# Designing a minibinder against FliT

The target is FliT, a bacterial flagellar protein, here from the Telluria group. Its site is a helical surface that mixes nonpolar and charged side chains, and a 79-residue minibinder meets it mainly with two helices.

Target sequence: MMNHQEVLAVYATMADLTEQMVLAAQRSDWDQLVLLEQACAAHVQTLREQDTGTPMRGPQRERKIELIRQMLNADRQIRDLTMPWMAQLSKLINATGTERRVLNAYGSV

Starting binder: LMREFIDSMEDTVDQFSDIFDELKKSGDKDGIKALLFVMRLTFRRFRDYKHLLSDDDDDDFEEEIEDIANRFESLMKKA

Modelled complex:
């Protein structure tokens, strides 16, 4: 059972993790990107299990919205770093064993 | 905030579809695998945001959210 201050702390942690994801994407560190996303998703799961859903109001609600907007903006930056270059990226992957490195990043499900 | 989220995701799915069509046209199977990675990552985060934003009792957008999810799933199945 989480109070609103504890819930906001989780949102702040997720926003920090998402900003770290932007840095990982800027460095093409796709292994780190996956780890950070998984850590953030674990926090979302904590909210699903422990947040009773009592609505936040006033400044706490505004802080929650600010944190979510920060995360959405960061996610947009990550997509901007990856999607326009996919066709060019695939050409680079085919040149060597790069295909195997990409599969290792996401073949471990 | 939910409208901004929905508009952003619709644009994103459109971009994924355009990239997929280009990679399929060129026969770039490795590029399709890379795209699938980005799509799976994006879809997981989409579902997380759906949960985080739905706590505000905003059910006017359920149909649009479901349409976006269906578009994601259809595109990932093709890839």
């Amino acid at each position: 059972m989480m109070n609103h201050q504890e819930v906001l702390a989780v949102y702040a942690t997720m926003a920090d993790l998402t900003e770290q994801m932007v840095l990982a994407a800027q460095r093409s560190d796709w292994d780190q990107l996956v780890l950070l996303e998984q850590a953030c998703a674990a926090h979302v799961q904590t909210l699903r299990e422990q947040d009773t859903g009592t609505p936040m109001r006033g400044p706490q609600r505004e802080r929650k919205i600010e944190l979510i907007r920060q995360m959405l903006n960061a996610d947009r930056q990550i997509r901007d770093l990856t999607m326009p270059w996919m066709a060019q990226l695939s050409k680079l992957i085919n040149a060597t064993g790069t295909e195997r490195r990409v599969l290792n990043a996401y073949g471990s499900v | 905030l939910m409208r901004e989220f929905i508009d952003s995701m619709e644009d994103t799915v459109d971009q994924f579809s355009d990239i997929f069509d280009e990679l399929k046209k060129s026969g770039d199977k490795d590029g399709i695998k890379a795209l699938l990675f980005v799509m799976r990552l994006t879809f997981r985060r989409f579902r997380d945001y759906k949960h985080l934003l739905s706590d505000d009792d905003d059910d006017d957008f359920e149909e649009e959210i479901e349409d976006i999810a269906n578009r994601f799933e259809s595109l990932m199945k093709k890839a």

Every structure and change in binding described here is a computed prediction, not a measurement. Each trial makes substitutions in the baseline, the best binder so far, and is compared with it.

## Trial 1: L52N

Problem: What happens when L52N puts a polar amide in the binder's second helix?

Solution: Predicted affinity decreases sharply. Leu52 rests against target Tyr11 and Met14, whereas the Asn52 variant cannot be placed reliably on the target. This patch probably needs a nonpolar partner.

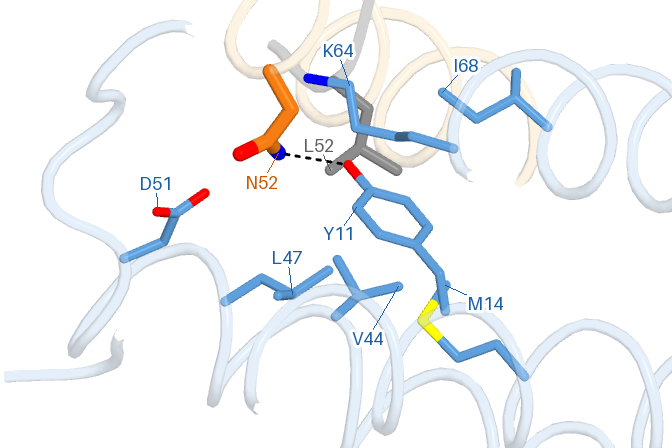
L52N near target Tyr11 and Met14, with the old side chain gray, the new one orange and target residues blue. Throughout, dashed lines are the polar contacts of just the one model drawn; the text follows the consensus of the predictions, so the two can differ.

## Trial 2: F16R and L23H

Problem: How do F16R and L23H, both in the first helix, affect the complex?

Solution: They are predicted to destabilize it. Arg16 lies against target Met83 as Phe16 does, and His23 grazes target Met86, where Leu23 has no lasting contact. Polar groups may suit these methionines poorly, but neither substitution is tested alone.

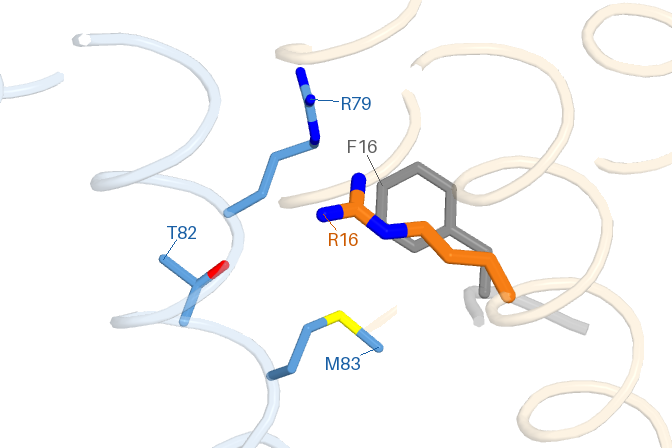
F16R beside target Arg79, Thr82 and Met83.

## Trial 3: F37G and L52F

Problem: What comes of removing one ring with F37G and adding another with L52F?

Solution: The variant ranks lower. Gly37 loses the contact with target Val34. Phe52 keeps target Tyr11 and Met14, reaches Val44 and Leu47, and forms a backbone hydrogen bond with Lys64. However, the binder shifts, breaking its Arg44 salt bridge to target Glu37. Either the ring's bulk or glycine's weak helix preference could be responsible.

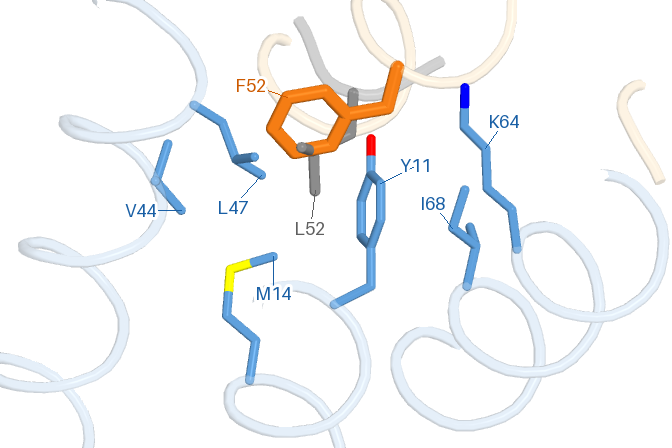
L52F among target Tyr11, Met14, Val44 and Leu47.

## Trial 4: F16L

Problem: Does it matter if F16L swaps a ring for a branched chain?

Solution: The substitution is predicted to be harmless, with no clear gain. Leu16 covers target Met83 just as Phe16 does, suggesting that aromaticity is unnecessary here. The baseline keeps Phe16.

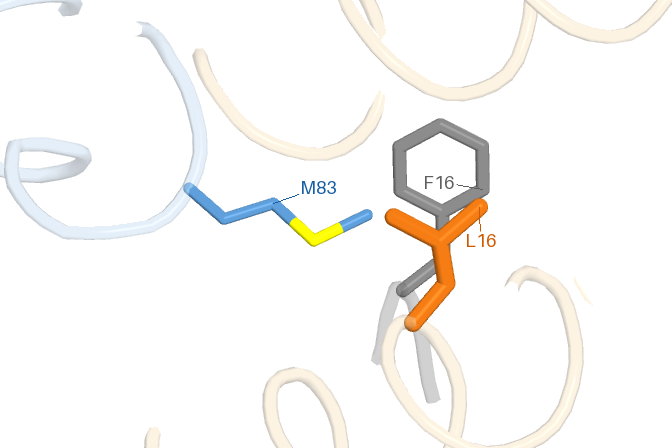
F16L next to target Met83.

## Trial 5: M9Y

Problem: What does M9Y do in the first helix?

Solution: It is predicted to boost binding. Met9 only brushes target Arg79, while Tyr9 both lies against it and hydrogen-bonds to it. A ring with a hydroxyl plausibly suits arginine's flat, polar end. M9Y joins the baseline.

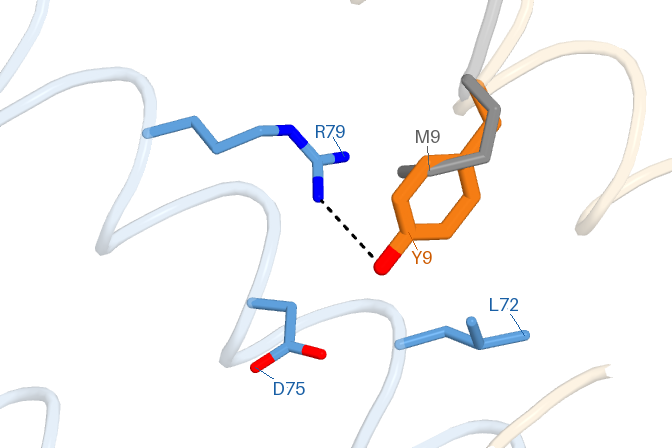
M9Y near target Leu72, Asp75 and Arg79.

## Trial 6: E4W and R40F

Problem: How does the binder fare when E4W and R40F replace charges with rings?

Solution: Predicted affinity decreases. Trp4 gives up the Glu4 salt bridge to target Arg69 and leans on target Leu72 instead. Binder position 40 has no stable contact before or after. The lost charge pair may matter, though R40F could also contribute.

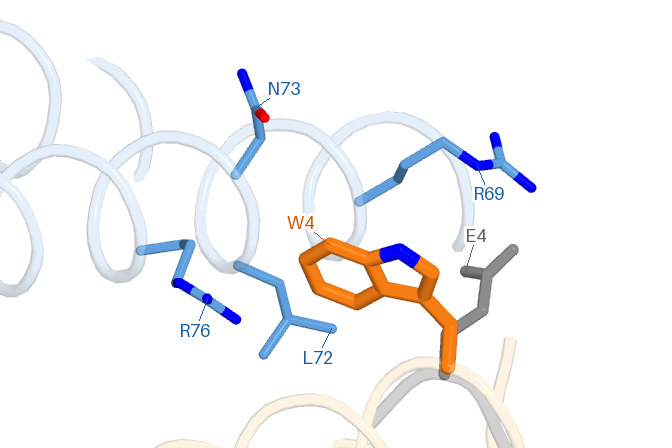
E4W near target Arg69 and Leu72.

## Trial 7: L1M and Y49G

Problem: What follows from L1M at the binder's tip together with Y49G in its second helix?

Solution: The pair is predicted to stabilize the complex, and both substitutions enter the baseline. Met1 keeps the leucine's contacts with target Ile68, Arg69 and Leu72 and adds Ile65. Gly49 abandons the tyrosine's packing on target Met71, Leu72 and Asp75, along with its hydrogen bonds, while binder Leu52 gains Met71. The tyrosine may fit less well than its contacts suggest, but the credit cannot be divided.

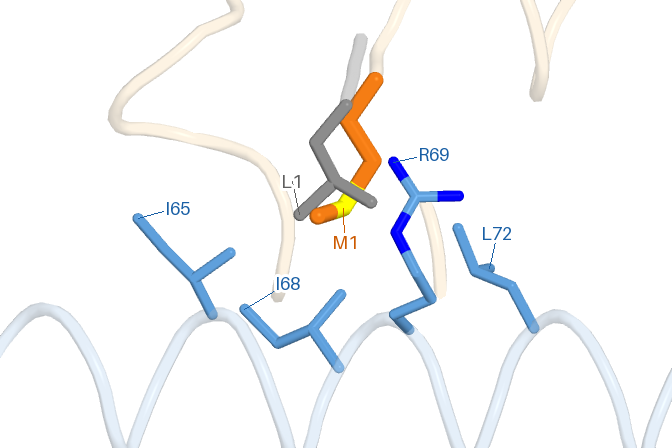
L1M against target Ile65, Ile68, Arg69 and Leu72.

## Trial 8: M1E and L41W

Problem: What is the effect of adding charge with M1E and bulk with L41W?

Solution: The variant ranks much lower, and no dependable binding arrangement emerges. In the baseline, Met1 covers the largely nonpolar patch around target Ile68, and Leu41 fits against target Leu33, Glu37 and Tyr106. A carboxylate on the first patch or crowding at the second could explain the result.

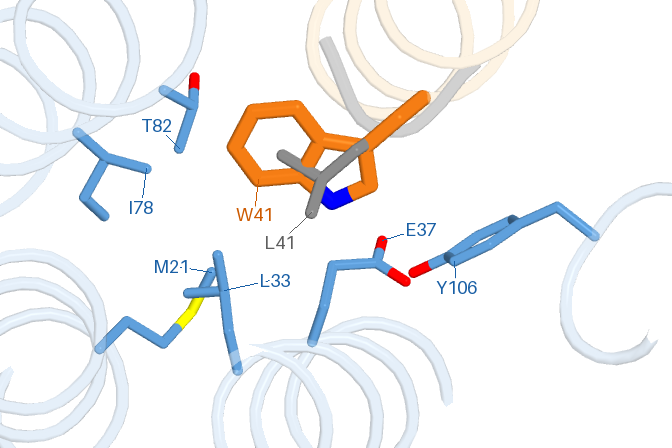
L41W near target Leu33, Glu37 and Tyr106.

## Trial 9: E4A and R44L

Problem: Where does neutralizing two charges with E4A and R44L lead?

Solution: The combination is predicted to be harmful. Ala4 loses the salt bridge to target Arg69, and Leu44 touches target Glu37 without pairing with its charge as Arg44 does. The bridge from binder Asp48 to target Arg48 also disappears. Charge pairing appears useful, though no single bridge is isolated.

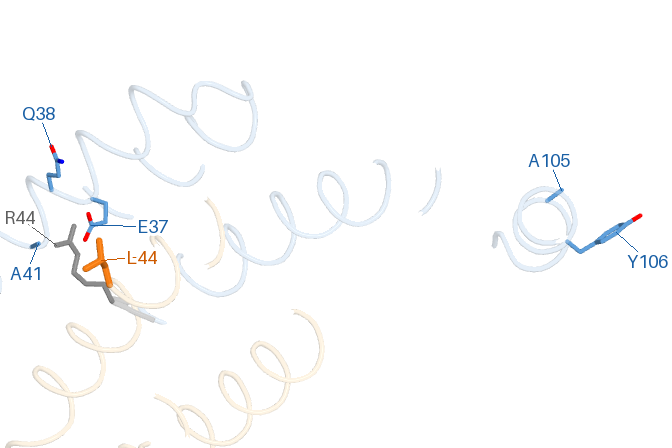
R44L near target Glu37, Ala41 and Tyr106.

## Trial 10: D30E

Problem: What changes when D30E lengthens an acidic side chain?

Solution: Predicted affinity is about the same. Asp30 has a backbone hydrogen bond with target Ser90, while Glu30 holds no regular contact, so that bond seems to count for little. Asp30 stays.

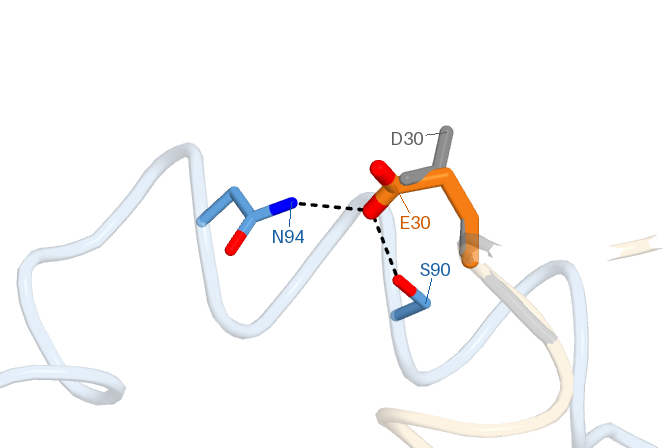
D30E near target Ser90 and Asn94.

## Trial 11: G49L

Problem: How does the second helix respond to G49L?

Solution: Predicted affinity increases, and Leu49 is carried forward. Where Gly49 offers no contact, leucine nestles against target Leu72 and Asp75. Binder Tyr9 also moves its hydrogen bond from target Arg79 to Asp75. Leucine probably fills a gap while supporting the helix better than glycine.

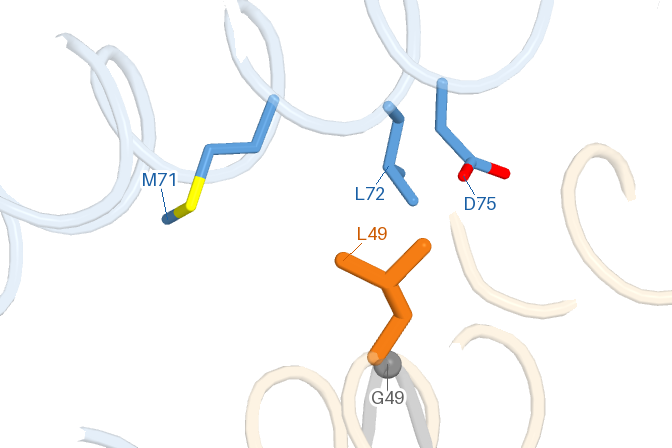
G49L beside target Met71, Leu72 and Asp75.

## Trial 12: R45S

Problem: What happens when R45S trades a long, positive side chain for a short, neutral one?

Solution: It is predicted to diminish binding greatly. Arg45 stretches along target Met21 and Glu37 and forms a salt bridge with Asp75. Ser45 makes only glancing contact with the two acids, so it likely lacks both the reach and the charge they need.

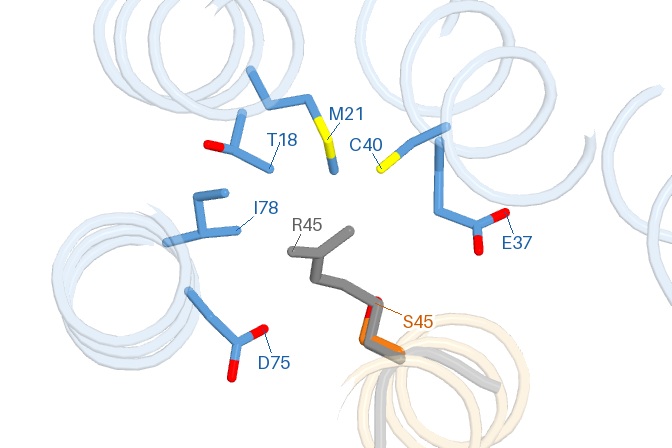
R45S among target Met21, Glu37 and Asp75.

## Trial 13: D30E and R45P

Problem: What results from combining D30E with R45P?

Solution: The pair is predicted to destabilize the complex severely, leaving the binder's placement uncertain. Asp30 only skims target Ser90 and Asn94, and D30E alone makes little difference in trial 10. Proline is thus the likelier cause, since it cannot bridge to target Asp75 and tends to disrupt helices.

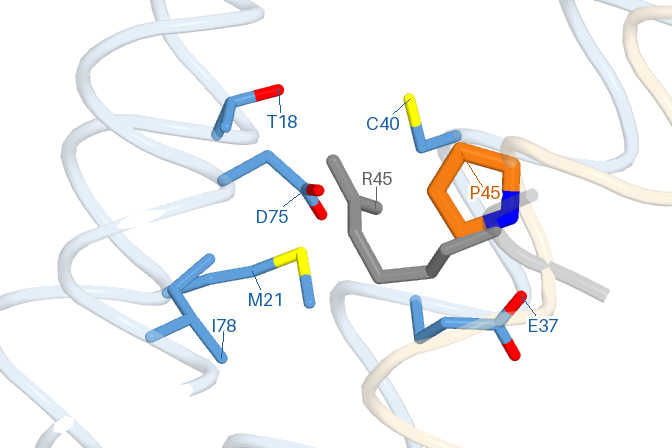
R45P near target Met21, Glu37 and Asp75, with the variant laid onto the earlier design's pose.

## Trial 14: F5L and D30E

Problem: How does F5L in the first helix fare alongside D30E?

Solution: This variant ranks lower. Phe5 sits firmly on target Leu72, which Leu5 hardly reaches, and Glu30 loses the aspartate's faint contacts. Given the earlier neutral result for D30E, the smaller side chain at binder position 5 is the more probable cause.

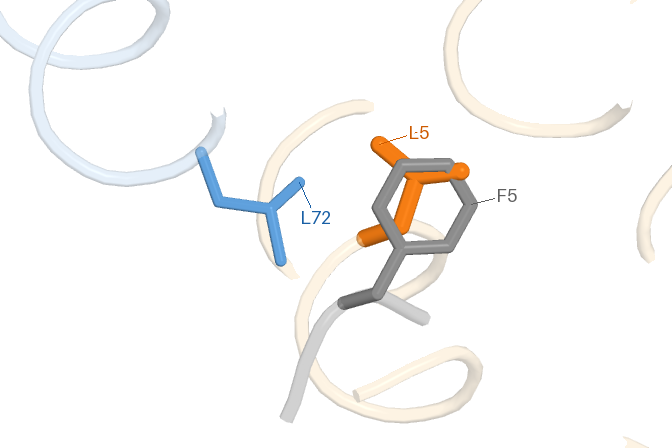
F5L beside target Leu72.

## Trial 15: L52E

Problem: What does a negative charge from L52E do?

Solution: It is predicted to be very harmful. Glu52 still touches target Tyr11 and even hydrogen-bonds to it, but loses the leucine's contacts with target Met14 and Met71. As with asparagine, a polar group seems a poor replacement for nonpolar packing here.

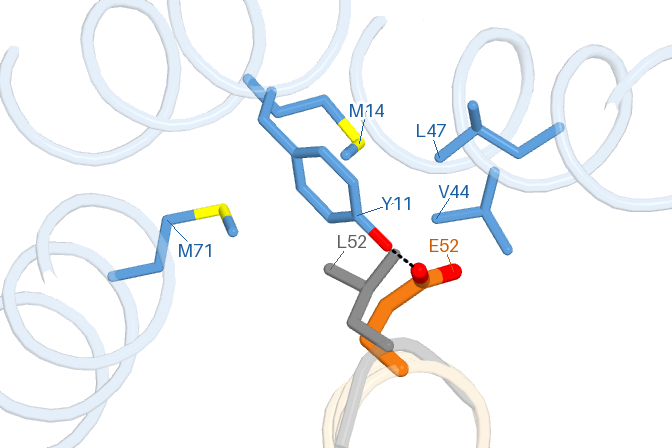
L52E among target Tyr11, Met14 and Met71.

## Trial 16: F37I and L41M

Problem: What is the effect of two nonpolar exchanges, F37I and L41M?

Solution: The variant ranks about level with the baseline and is not kept. Ile37 gives up the ring's contacts with target Val34, Leu89 and Val102. Met41 retains target Leu33 and exchanges Tyr106 for Glu37. The ring may be dispensable, or a new salt bridge from binder Asp55 to target Lys64 may offset its loss.

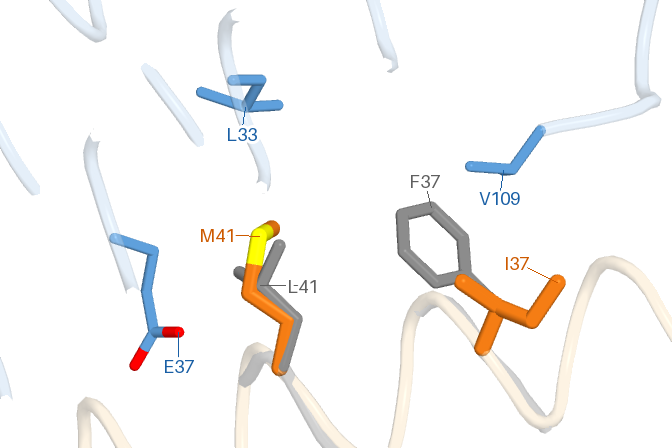
F37I and L41M with target Leu33, Glu37 and Val109, the old binder laid onto the new pose.

## Trial 17: F37L and V38L

Problem: What happens when F37L and V38L put two leucines side by side?

Solution: The pair is predicted to be helpful and becomes part of the baseline. Leu37 loses the ring's contacts, much as Ile37 does. Whereas Val38 touches only target Met86, Leu38 also reaches Trp30 and Thr82. That fuller packing is a plausible source of the gain, although V38L is never tested alone.

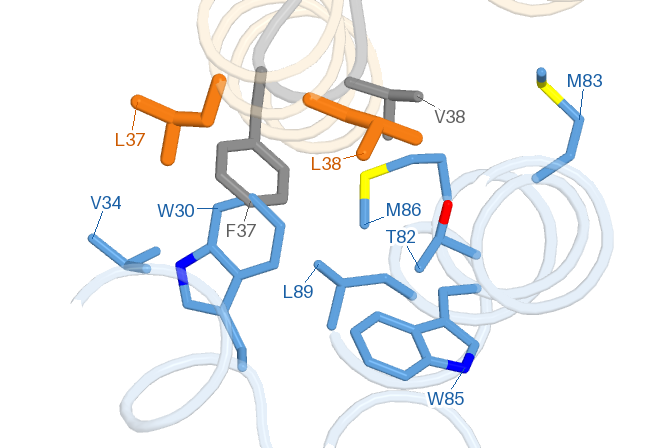
F37L and V38L near target Trp30, Val34, Thr82 and Met86.

## Trial 18: F5E and L41K

Problem: How do the opposite charges of F5E and L41K affect the interface?

Solution: Predicted affinity decreases steeply. Glu5 stays against target Leu72 and gains a salt bridge to Arg69, while Lys41 keeps target Glu37 but loses Leu33 and Val34. The binder shifts, and its Met1 no longer packs against target Ile68, Arg69 or Leu72. The new bridge apparently cannot repay the lost nonpolar contact, though either substitution could dominate.

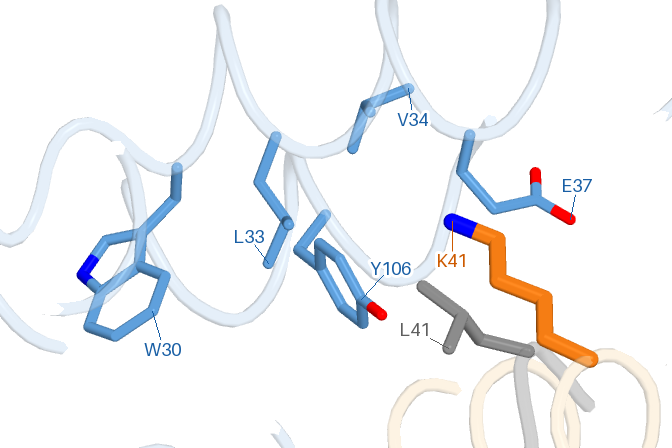
L41K near target Leu33, Val34 and Glu37.

## What FliT wants from a binder

The best design comes from trial 17 and ranks far higher than the start. It carries L1M, M9Y, F37L, V38L and Y49L, the last reached by way of glycine.

Final binder: MMREFIDSYEDTVDQFSDIFDELKKSGDKDGIKALLLLMRLTFRRFRDLKHLLSDDDDDDFEEEIEDIANRFESLMKKA

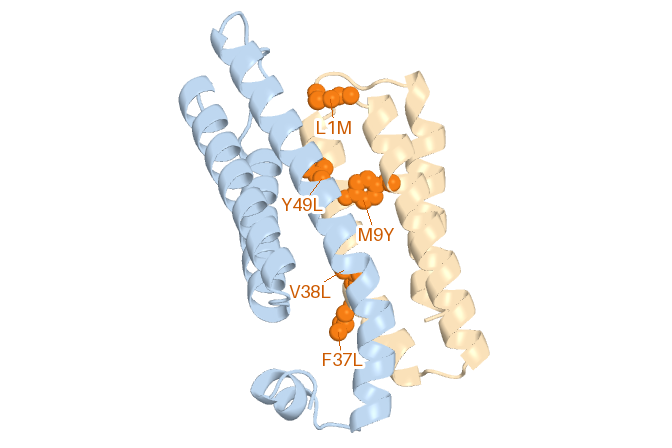
The final complex, with the target pale blue, the binder pale orange and side chains that differ from the start as orange spheres.

The predictions favor nonpolar side chains along much of this interface. Single substitutions give the clearest support to binder Leu52 against target Tyr11, Met14 and Met71, and to leucine over glycine at binder position 49, beside target Leu72. Paired substitutions suggest methionine at binder position 1, phenylalanine at 5, leucine at 38, and leucine or methionine at 41. Binder position 16 accepts phenylalanine or leucine, and 37 need not be aromatic.

Among polar contacts, the predictions favor a long, positive side chain at binder position 45 to meet target Asp75, and tyrosine at 9 to lie between target Asp75 and Arg79. More tentatively, they favor keeping binder Glu4 paired with target Arg69 and binder Arg44 with target Glu37.

The changes to avoid are polar side chains at binder position 52, serine or proline at 45, and probably charges at 1, 5 or 41. In these models, a new hydrogen bond or salt bridge does not rescue a design that gives up its nonpolar packing.